# Side-chain changes in a minibinder against a bacterial cupin domain

A loop glutamate, set between a proline and a phenylalanine, marked the site studied on a bacterial (S)-ureidoglycine aminohydrolase cupin domain-containing protein. All structures and binding effects described here were computed, and none was tested by experiment.

Target sequence: MSDDKTIPHFNVNTTHYDPLPEFDGGQAVLYRSADGKRLAGSFKEKGTHKMKMPFDEFIYLIAGGCTITVEGGEKVVLGAGDACYLREGQVVTFEMTDDFHDVTVLISDQAFNHVPEDH

Starting 85-residue minibinder: VSEELREAFRAKMENRKFYIMMLLEVLEPGEVYIAELDFPGIEDLSKEEIEELAREFVKRYDLPPMEVEAFIDEDGRVRIRFRRL

A model of the two together, with the target as the first chain:
Amino acid sequence: MSDDKTIPHFNVNTTHYDPLPEFDGGQAVLYRSADGKRLAGSFKEKGTHKMKMPFDEFIYLIAGGCTITVEGGEKVVLGAGDACYLREGQVVTFEMTDDFHDVTVLISDQAFNHVPEDH
Amino acid sequence: VSEELREAFRAKMENRKFYIMMLLEVLEPGEVYIAELDFPGIEDLSKEEIEELAREFVKRYDLPPMEVEAFIDEDGRVRIRFRRL
Repeated sequence: MSDDKTIPHFNVNTTHYDPLPEFDGGQAVLYRSADGKRLAGSFKEKGTHKMKMPFDEFIYLIAGGCTITVEGGEKVVLGAGDACYLREGQVVTFEMTDDFHDVTVLISDQAFNHVPEDH
Repeated sequence: VSEELREAFRAKMENRKFYIMMLLEVLEPGEVYIAELDFPGIEDLSKEEIEELAREFVKRYDLPPMEVEAFIDEDGRVRIRFRRL
């Protein structure tokens, strides 16, 4: 079925999450654009991680909480119902609760077709 | 070990590249990131072979210089320790 004829959808409480060892969690990929430059999904992550953003990321928290600190910049504390937008190139530290659970869209100028989906 | 297993390691690293690189690029000298890799047959690679392949990855993607150590954690999983030089 062609891409323009479908509406990818899932329920974050029932969908399968593949292992995400880099962030001690799981990932459920809902959609990858054909050019590999957009991804939508849901993530369960925990712990404290510093990273350089290789894409823009919209984040909406379903559950749990996190503190996000931009290197040399703002620190924000988010809980369930909060949203934020991270931009490519930002160096951030995430401090996540063990029950952190989000929905997100990733957007990049570079294809990430090889972002893994482990089954 | 067979070249097939080495290629499986390379393919697994390539599949995880985006996540691994975003975590490695921010390491300051002396800081450490520990990666987990798992795929069928990884147990047949020696510690030295895994470290060689991981160093190949670092060089291939022009990452900062890293000290690399492979080990088995307390749960029996293969881990790769990257320490920024």

That glutamate, target E22, formed a salt bridge with R16 on the binder's first helix. Along the same helix, F18, Y19, M22, L23 and V26 supplied a largely hydrophobic contact face. Each step changed the best design so far, called the template, and was compared with it.

## 1. F18I and Y19H

With F18I and Y19H introduced, the predicted affinity for the target fell. In the template, binder F18 rested against target P54, F55 and F112, while binder Y19 lay over target L20, E22 and F23 and hydrogen-bonded to Q27. The variant could not be placed reliably, so the effects of shrinking the two aromatic side chains could not be separated.

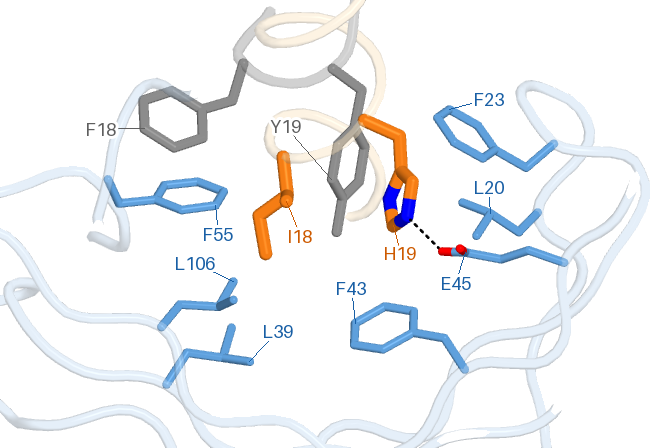
Binder changes F18I and Y19H near target F23, F43, E45 and F55, with old side chains gray, new ones orange and target residues blue. Only one of the repeated predictions is pictured each time, with dashes for its possible hydrogen bonds; the discussion ignores those that don't recur across predictions.

## 2. V26Q

For V26Q, the computed verdict on binding was unfavorable. Binder V26, near the end of the first helix, had nestled against target K50, M51 and K52. A longer, polar glutamine may have suited the methionine and the lysines' hydrocarbon stems less well, although no dependable bound structure confirmed this.

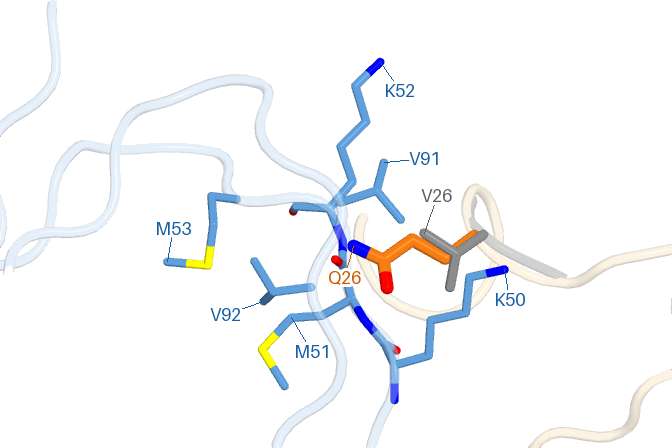
Binder V26Q, overlaid on the earlier design's pose, near target K50, M51 and K52.

## 3. A11R

The A11R variant and the template were predicted to bind about equally. Neither side chain at this first-helix position kept a lasting contact with the target. Binder M22 gained contact with target M53 without evident benefit, and the starting design remained the template.

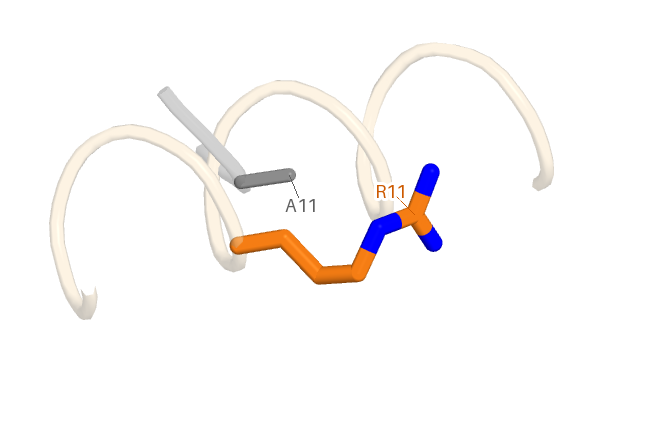
Binder A11R, with no target residue close enough to be drawn.

## 4. E25Q

Against the template, E25Q likely lost on modeled binding. Binder E25, late in the first helix, had only grazed target K52. Removing its negative charge may have weakened an attraction to that lysine, but the variant's placement was too uncertain to tell.

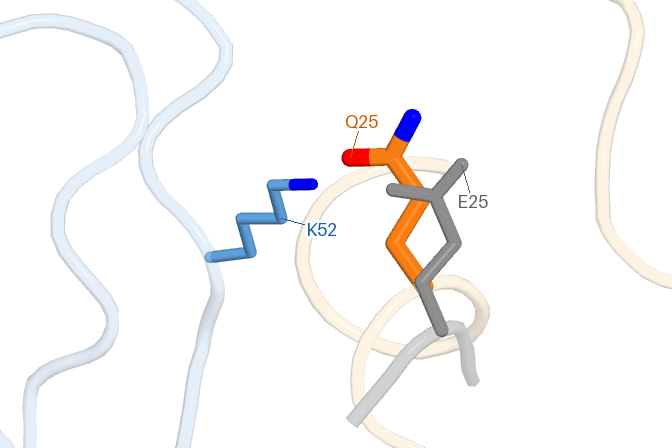
Binder E25Q beside target K52.

## 5. N15M and Y19H

Where N15M and Y19H were made, the expected affinity slipped. Binder N15, midway along the first helix, had brushed target V115 and P116, and binder Y19 had hydrogen-bonded to target Q27. No reliable complex emerged. Y19H was shared with step 1, but neither step tested it alone.

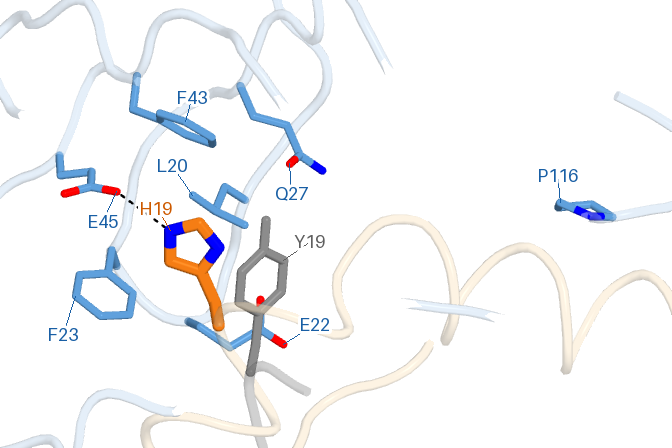
Binder Y19H among target L20, E22, F23 and Q27.

## 6. F18I

Tighter binding was computed for F18I alone. The isoleucine kept the phenylalanine's contacts with target P54 and F112 and exchanged F55 for H114, suggesting that a compact, branched side chain fitted this hydrophobic patch better. F18I was carried forward. By comparison, the loss in step 1 pointed to Y19H in that sequence context.

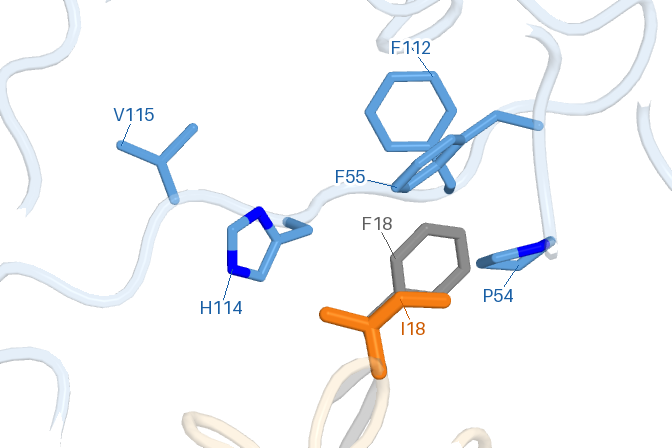
Binder F18I near target P54, F55, F112 and H114.

## 7. E28M

Once E28M was introduced, the predicted affinity dropped. In the new template, binder E28, in the loop after the first helix, formed a salt bridge with target K50 while lying near the like-charged target E71. Methionine made no persistent contact. Losing the bridge apparently outweighed any relief from repulsion, and E28 was kept.

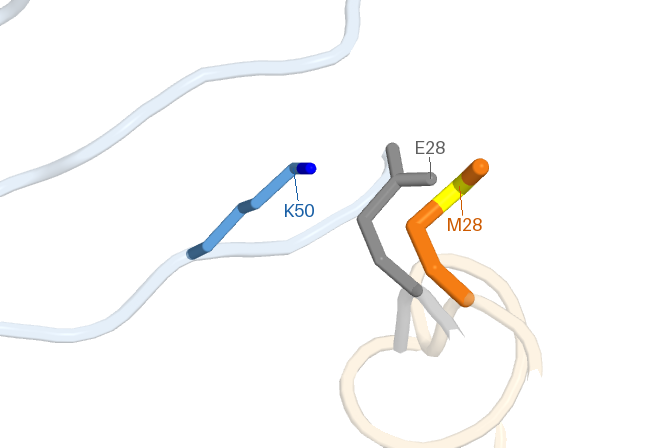
Binder E28M beside target K50.

## 8. K17Q and Y19H

For K17Q with Y19H, the modeled verdict on binding was strongly favorable. Binder K17 had no stable partner in the template, whereas Q17 leaned on target F112 and hydrogen-bonded to the backbone of N113 and H114, a role suited to an amide that can both donate and accept. Binder H19 gave up tyrosine's hydrogen bonds to target Q27 and H114, but stayed against L20, E22 and F23, reached F43 and hydrogen-bonded to E45.

Nearby, binder E14 met target N113, and binder N15 gained hydrogen bonds to target D18 and Q27. Binder I18, M22 and E28 lost their respective contacts with target P54, F23 and K50.

Both changes entered the template. This variant differed from that of step 1 only by K17Q, so glutamine was decisive when I18 and H19 were present, perhaps by seating the helix where histidine could reach target E45.

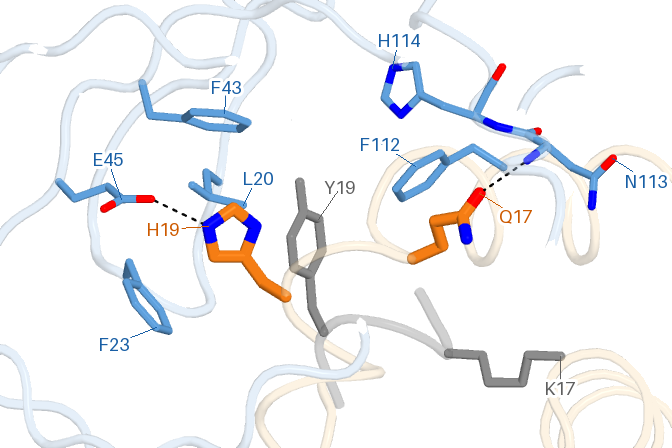
Binder K17Q and Y19H with target F43, E45, F112, N113 and H114.

## 9. A11L

The A11L variant was predicted to bind more weakly than the template. Leucine turned alanine's marginal contact with target V115 into fuller packing, and no loss appeared elsewhere. The contacts did not explain the result.

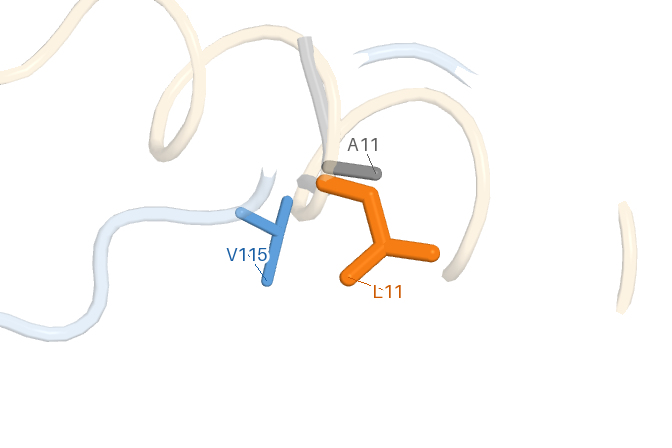
Binder A11L beside target V115.

## 10. R16K

Against the template, R16K lost heavily on predicted binding. Binder R16 had lain along target P21 and E22 while forming a salt bridge with the latter. Lysine kept the bridge without the packing, and binder H19, I20 and L23 also lost contact with target E22. Arginine's broad, flat guanidinium group probably held this loop in a way that charge alone could not.

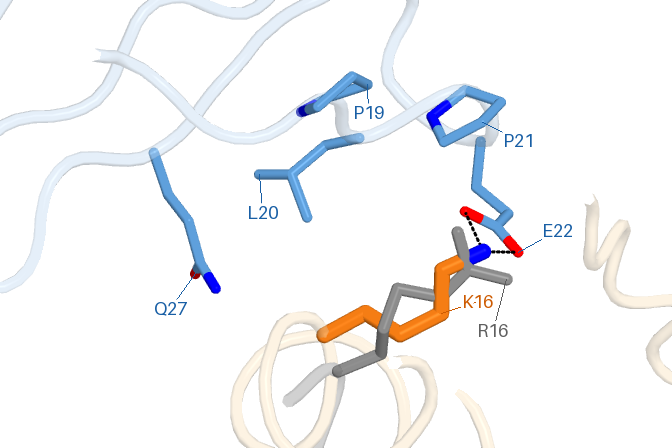
Binder R16K near target L20, P21 and E22.

## 11. I18F

Where the reversion I18F was made, the computed affinity fell sharply. Binder I18 by then occupied a hydrophobic pocket formed by target L39, F55, L106 and F112. Phenylalanine also reached target V29, F43 and H114, but binder I20 parted from target E22, and binder E25 from target P54. The larger ring may have kept the rest of the helix from settling.

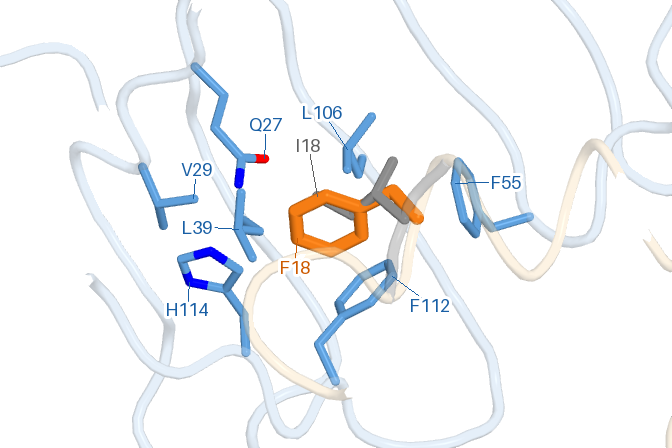
Binder I18F among target V29, L39, F55, L106 and F112.

## 12. H19Y and M21I

Much weaker binding was computed for H19Y with M21I. Tyrosine regained its hydrogen bond to target Q27 but lacked histidine's contacts with F43 and E45, and the contacts that binder E14 and N15 had gained in step 8 disappeared. On the same helix, I21 lost methionine's hold on target P54, which binder I18 touched again. Either change could have caused the decline.

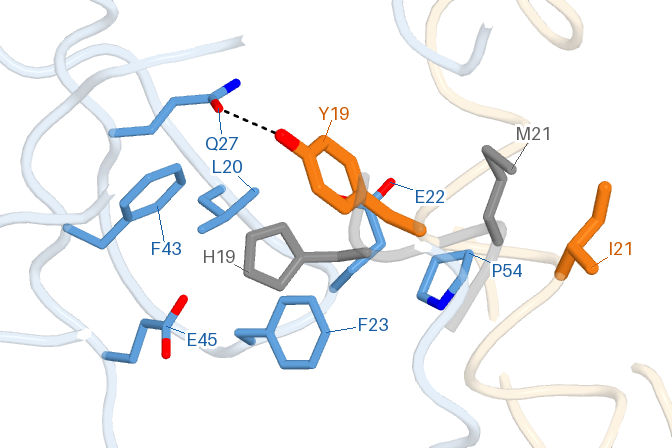
Binder H19Y and M21I with target Q27, F43, E45 and P54.

## 13. N15D and I18F

With N15D and I18F introduced, the expected affinity dropped steeply. Binder N15 had hydrogen-bonded to target D18, Q27 and the V115 backbone. Aspartate lacks the amide donor and might have been repelled by target D18. However, the variant had no trustworthy pose, and I18F had already been very costly alone.

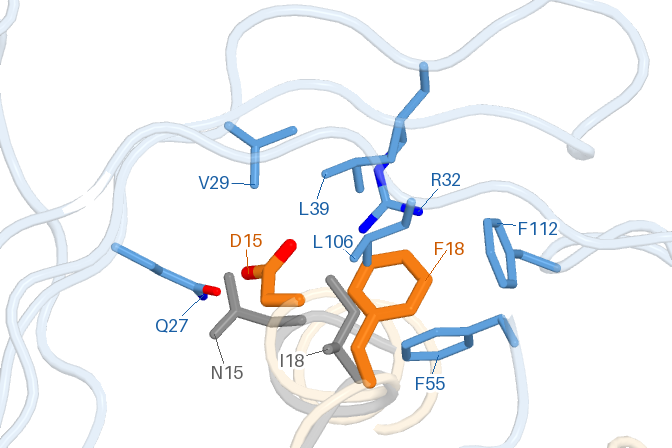
Binder N15D and I18F near target Q27, L39, F55 and F112.

## 14. A11F and L23I

For A11F with L23I, the predicted verdict on binding was strongly unfavorable. Binder A11 had skimmed target V115, and binder L23, farther along the helix, had rested on target E22 and F23. Added bulk at the first position or altered branching at the second may have disturbed the fit, but no reliable structure distinguished these possibilities.

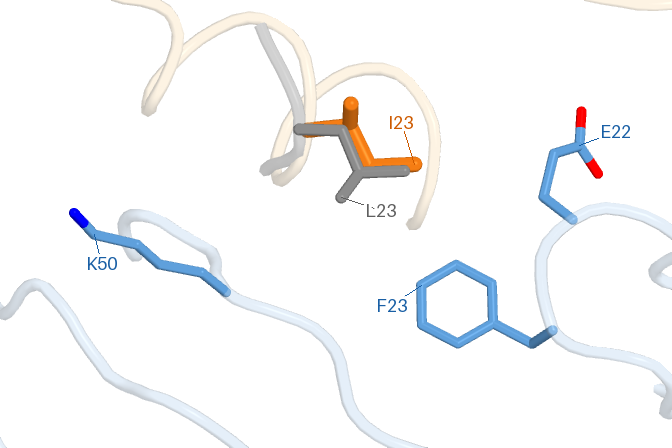
Binder L23I near target E22, F23 and K50.

## 15. A11R and I18L

The variant carrying A11R and I18L was modeled to bind far more weakly than the template. Arginine settled against target V115, and leucine added target F43 to the pocket contacts, while binder E25 lost target P54. The neutral result for A11R in step 3 cast suspicion on leucine's shape, although that result came from an earlier template.

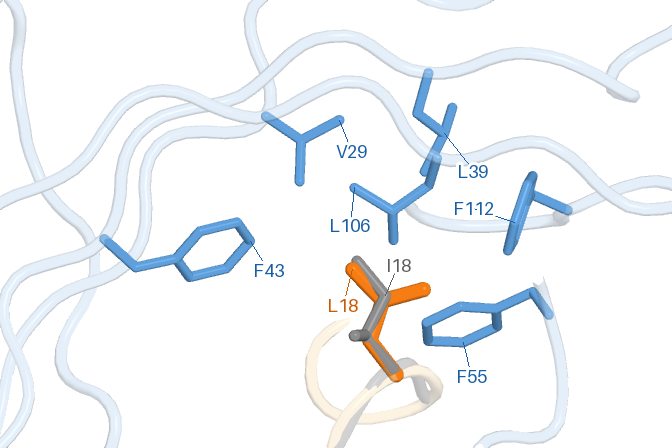
Binder I18L among target L39, F43, F55, L106 and F112.

## 16. R16V and I20L

Against the template, R16V with I20L lost by a wide margin on computed binding. Valine could not form the salt bridge with target E22, and binder L20, one helical turn away, lost isoleucine's contact with that residue. The binder shifted, its K12 switching from target E117 to E22 and its E14 and N15 releasing target N113 and D18. The substitute salt bridge evidently did not compensate.

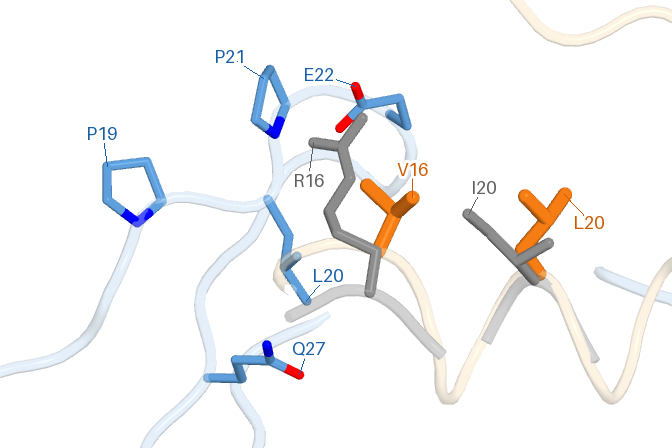
Binder R16V and I20L near target P21, E22 and Q27.

## 17. I18L and E25F

Where I18L and E25F were made, the predicted affinity declined markedly. Leucine again reached target F43, and binder F25 touched target M53 as well as K52 and P54, while binder H19 lost contact with target E22. The added hydrophobic contact brought no net benefit, and neither change could be singled out.

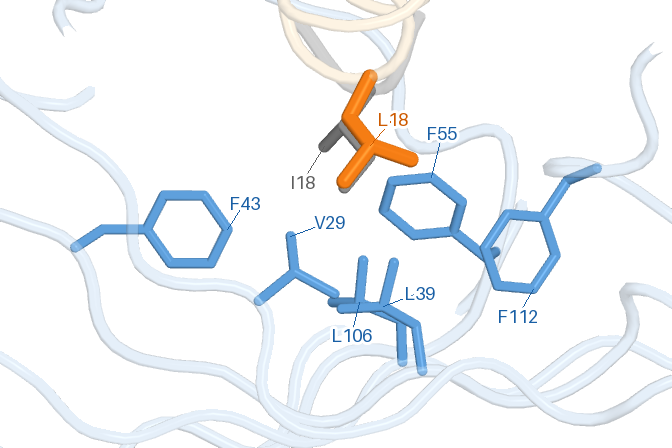
Binder I18L with target V29, L39, F43, F55 and F112.

## 18. R16A and E25N

Far weaker binding was computed for R16A with E25N. Alanine lost the salt bridge and only skirted target L20, E22 and Q27. Binder N25 hydrogen-bonded to the backbone of target K52 but left P54. Binder N15 and Q17 gained bonds to the target backbone, yet binder K12, E14 and N15 lost target E117, N113 and D18, respectively. The result agreed with the other replacements of R16, though E25N may have contributed.

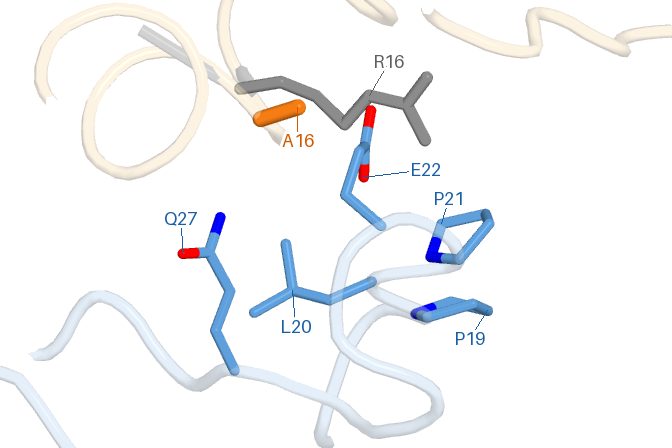
Binder R16A near target L20, P21, E22 and Q27.

## The best design and what the target favored

The best design came from step 8. It carried K17Q, F18I and Y19H and was predicted to bind far better than the start, with a confidently modeled interface.

Final sequence: VSEELREAFRAKMENRQIHIMMLLEVLEPGEVYIAELDFPGIEDLSKEEIEELAREFVKRYDLPPMEVEAFIDEDGRVRIRFRRL

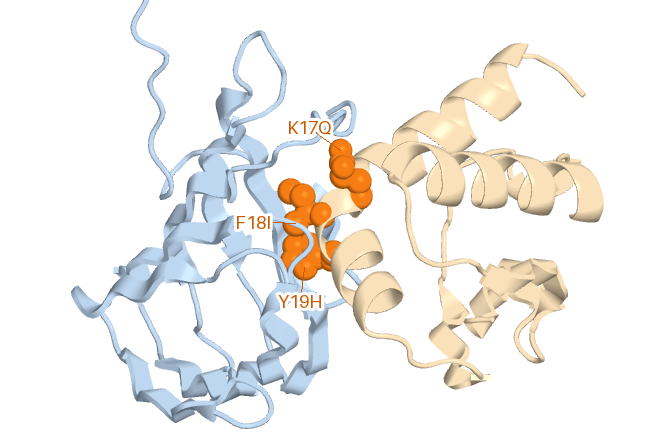
The whole final complex, with the target pale blue, the binder pale orange and the side chains changed by K17Q, F18I and Y19H as orange spheres.

The predictions favored an interface carried by one helix, centered on binder positions 15 to 19. Position 16 called for arginine, which both paired with target E22 and lay along its loop. Position 18 did best with a compact, branched isoleucine in the pocket of target L39, F55, L106 and F112. Binder Q17 and H19 were favored together, the amide bonding to the target backbone at N113 and H114 and the imidazole to target E45. Binder N15 extended this polar network, while binder I20, M21, M22, L23 and V26 covered the target around E22, F23 and K50 to F55, although most were never varied alone.

The models disfavored replacing binder R16, even with lysine, placing phenylalanine or probably leucine at 18, and using H19 while K17 remained. Leucine at 11 also lowered predicted binding, as did E25Q, V26Q and E28M on earlier templates. Extra contacts at one position often accompanied losses at another, so the predictions favored side chains that left the whole helix seated.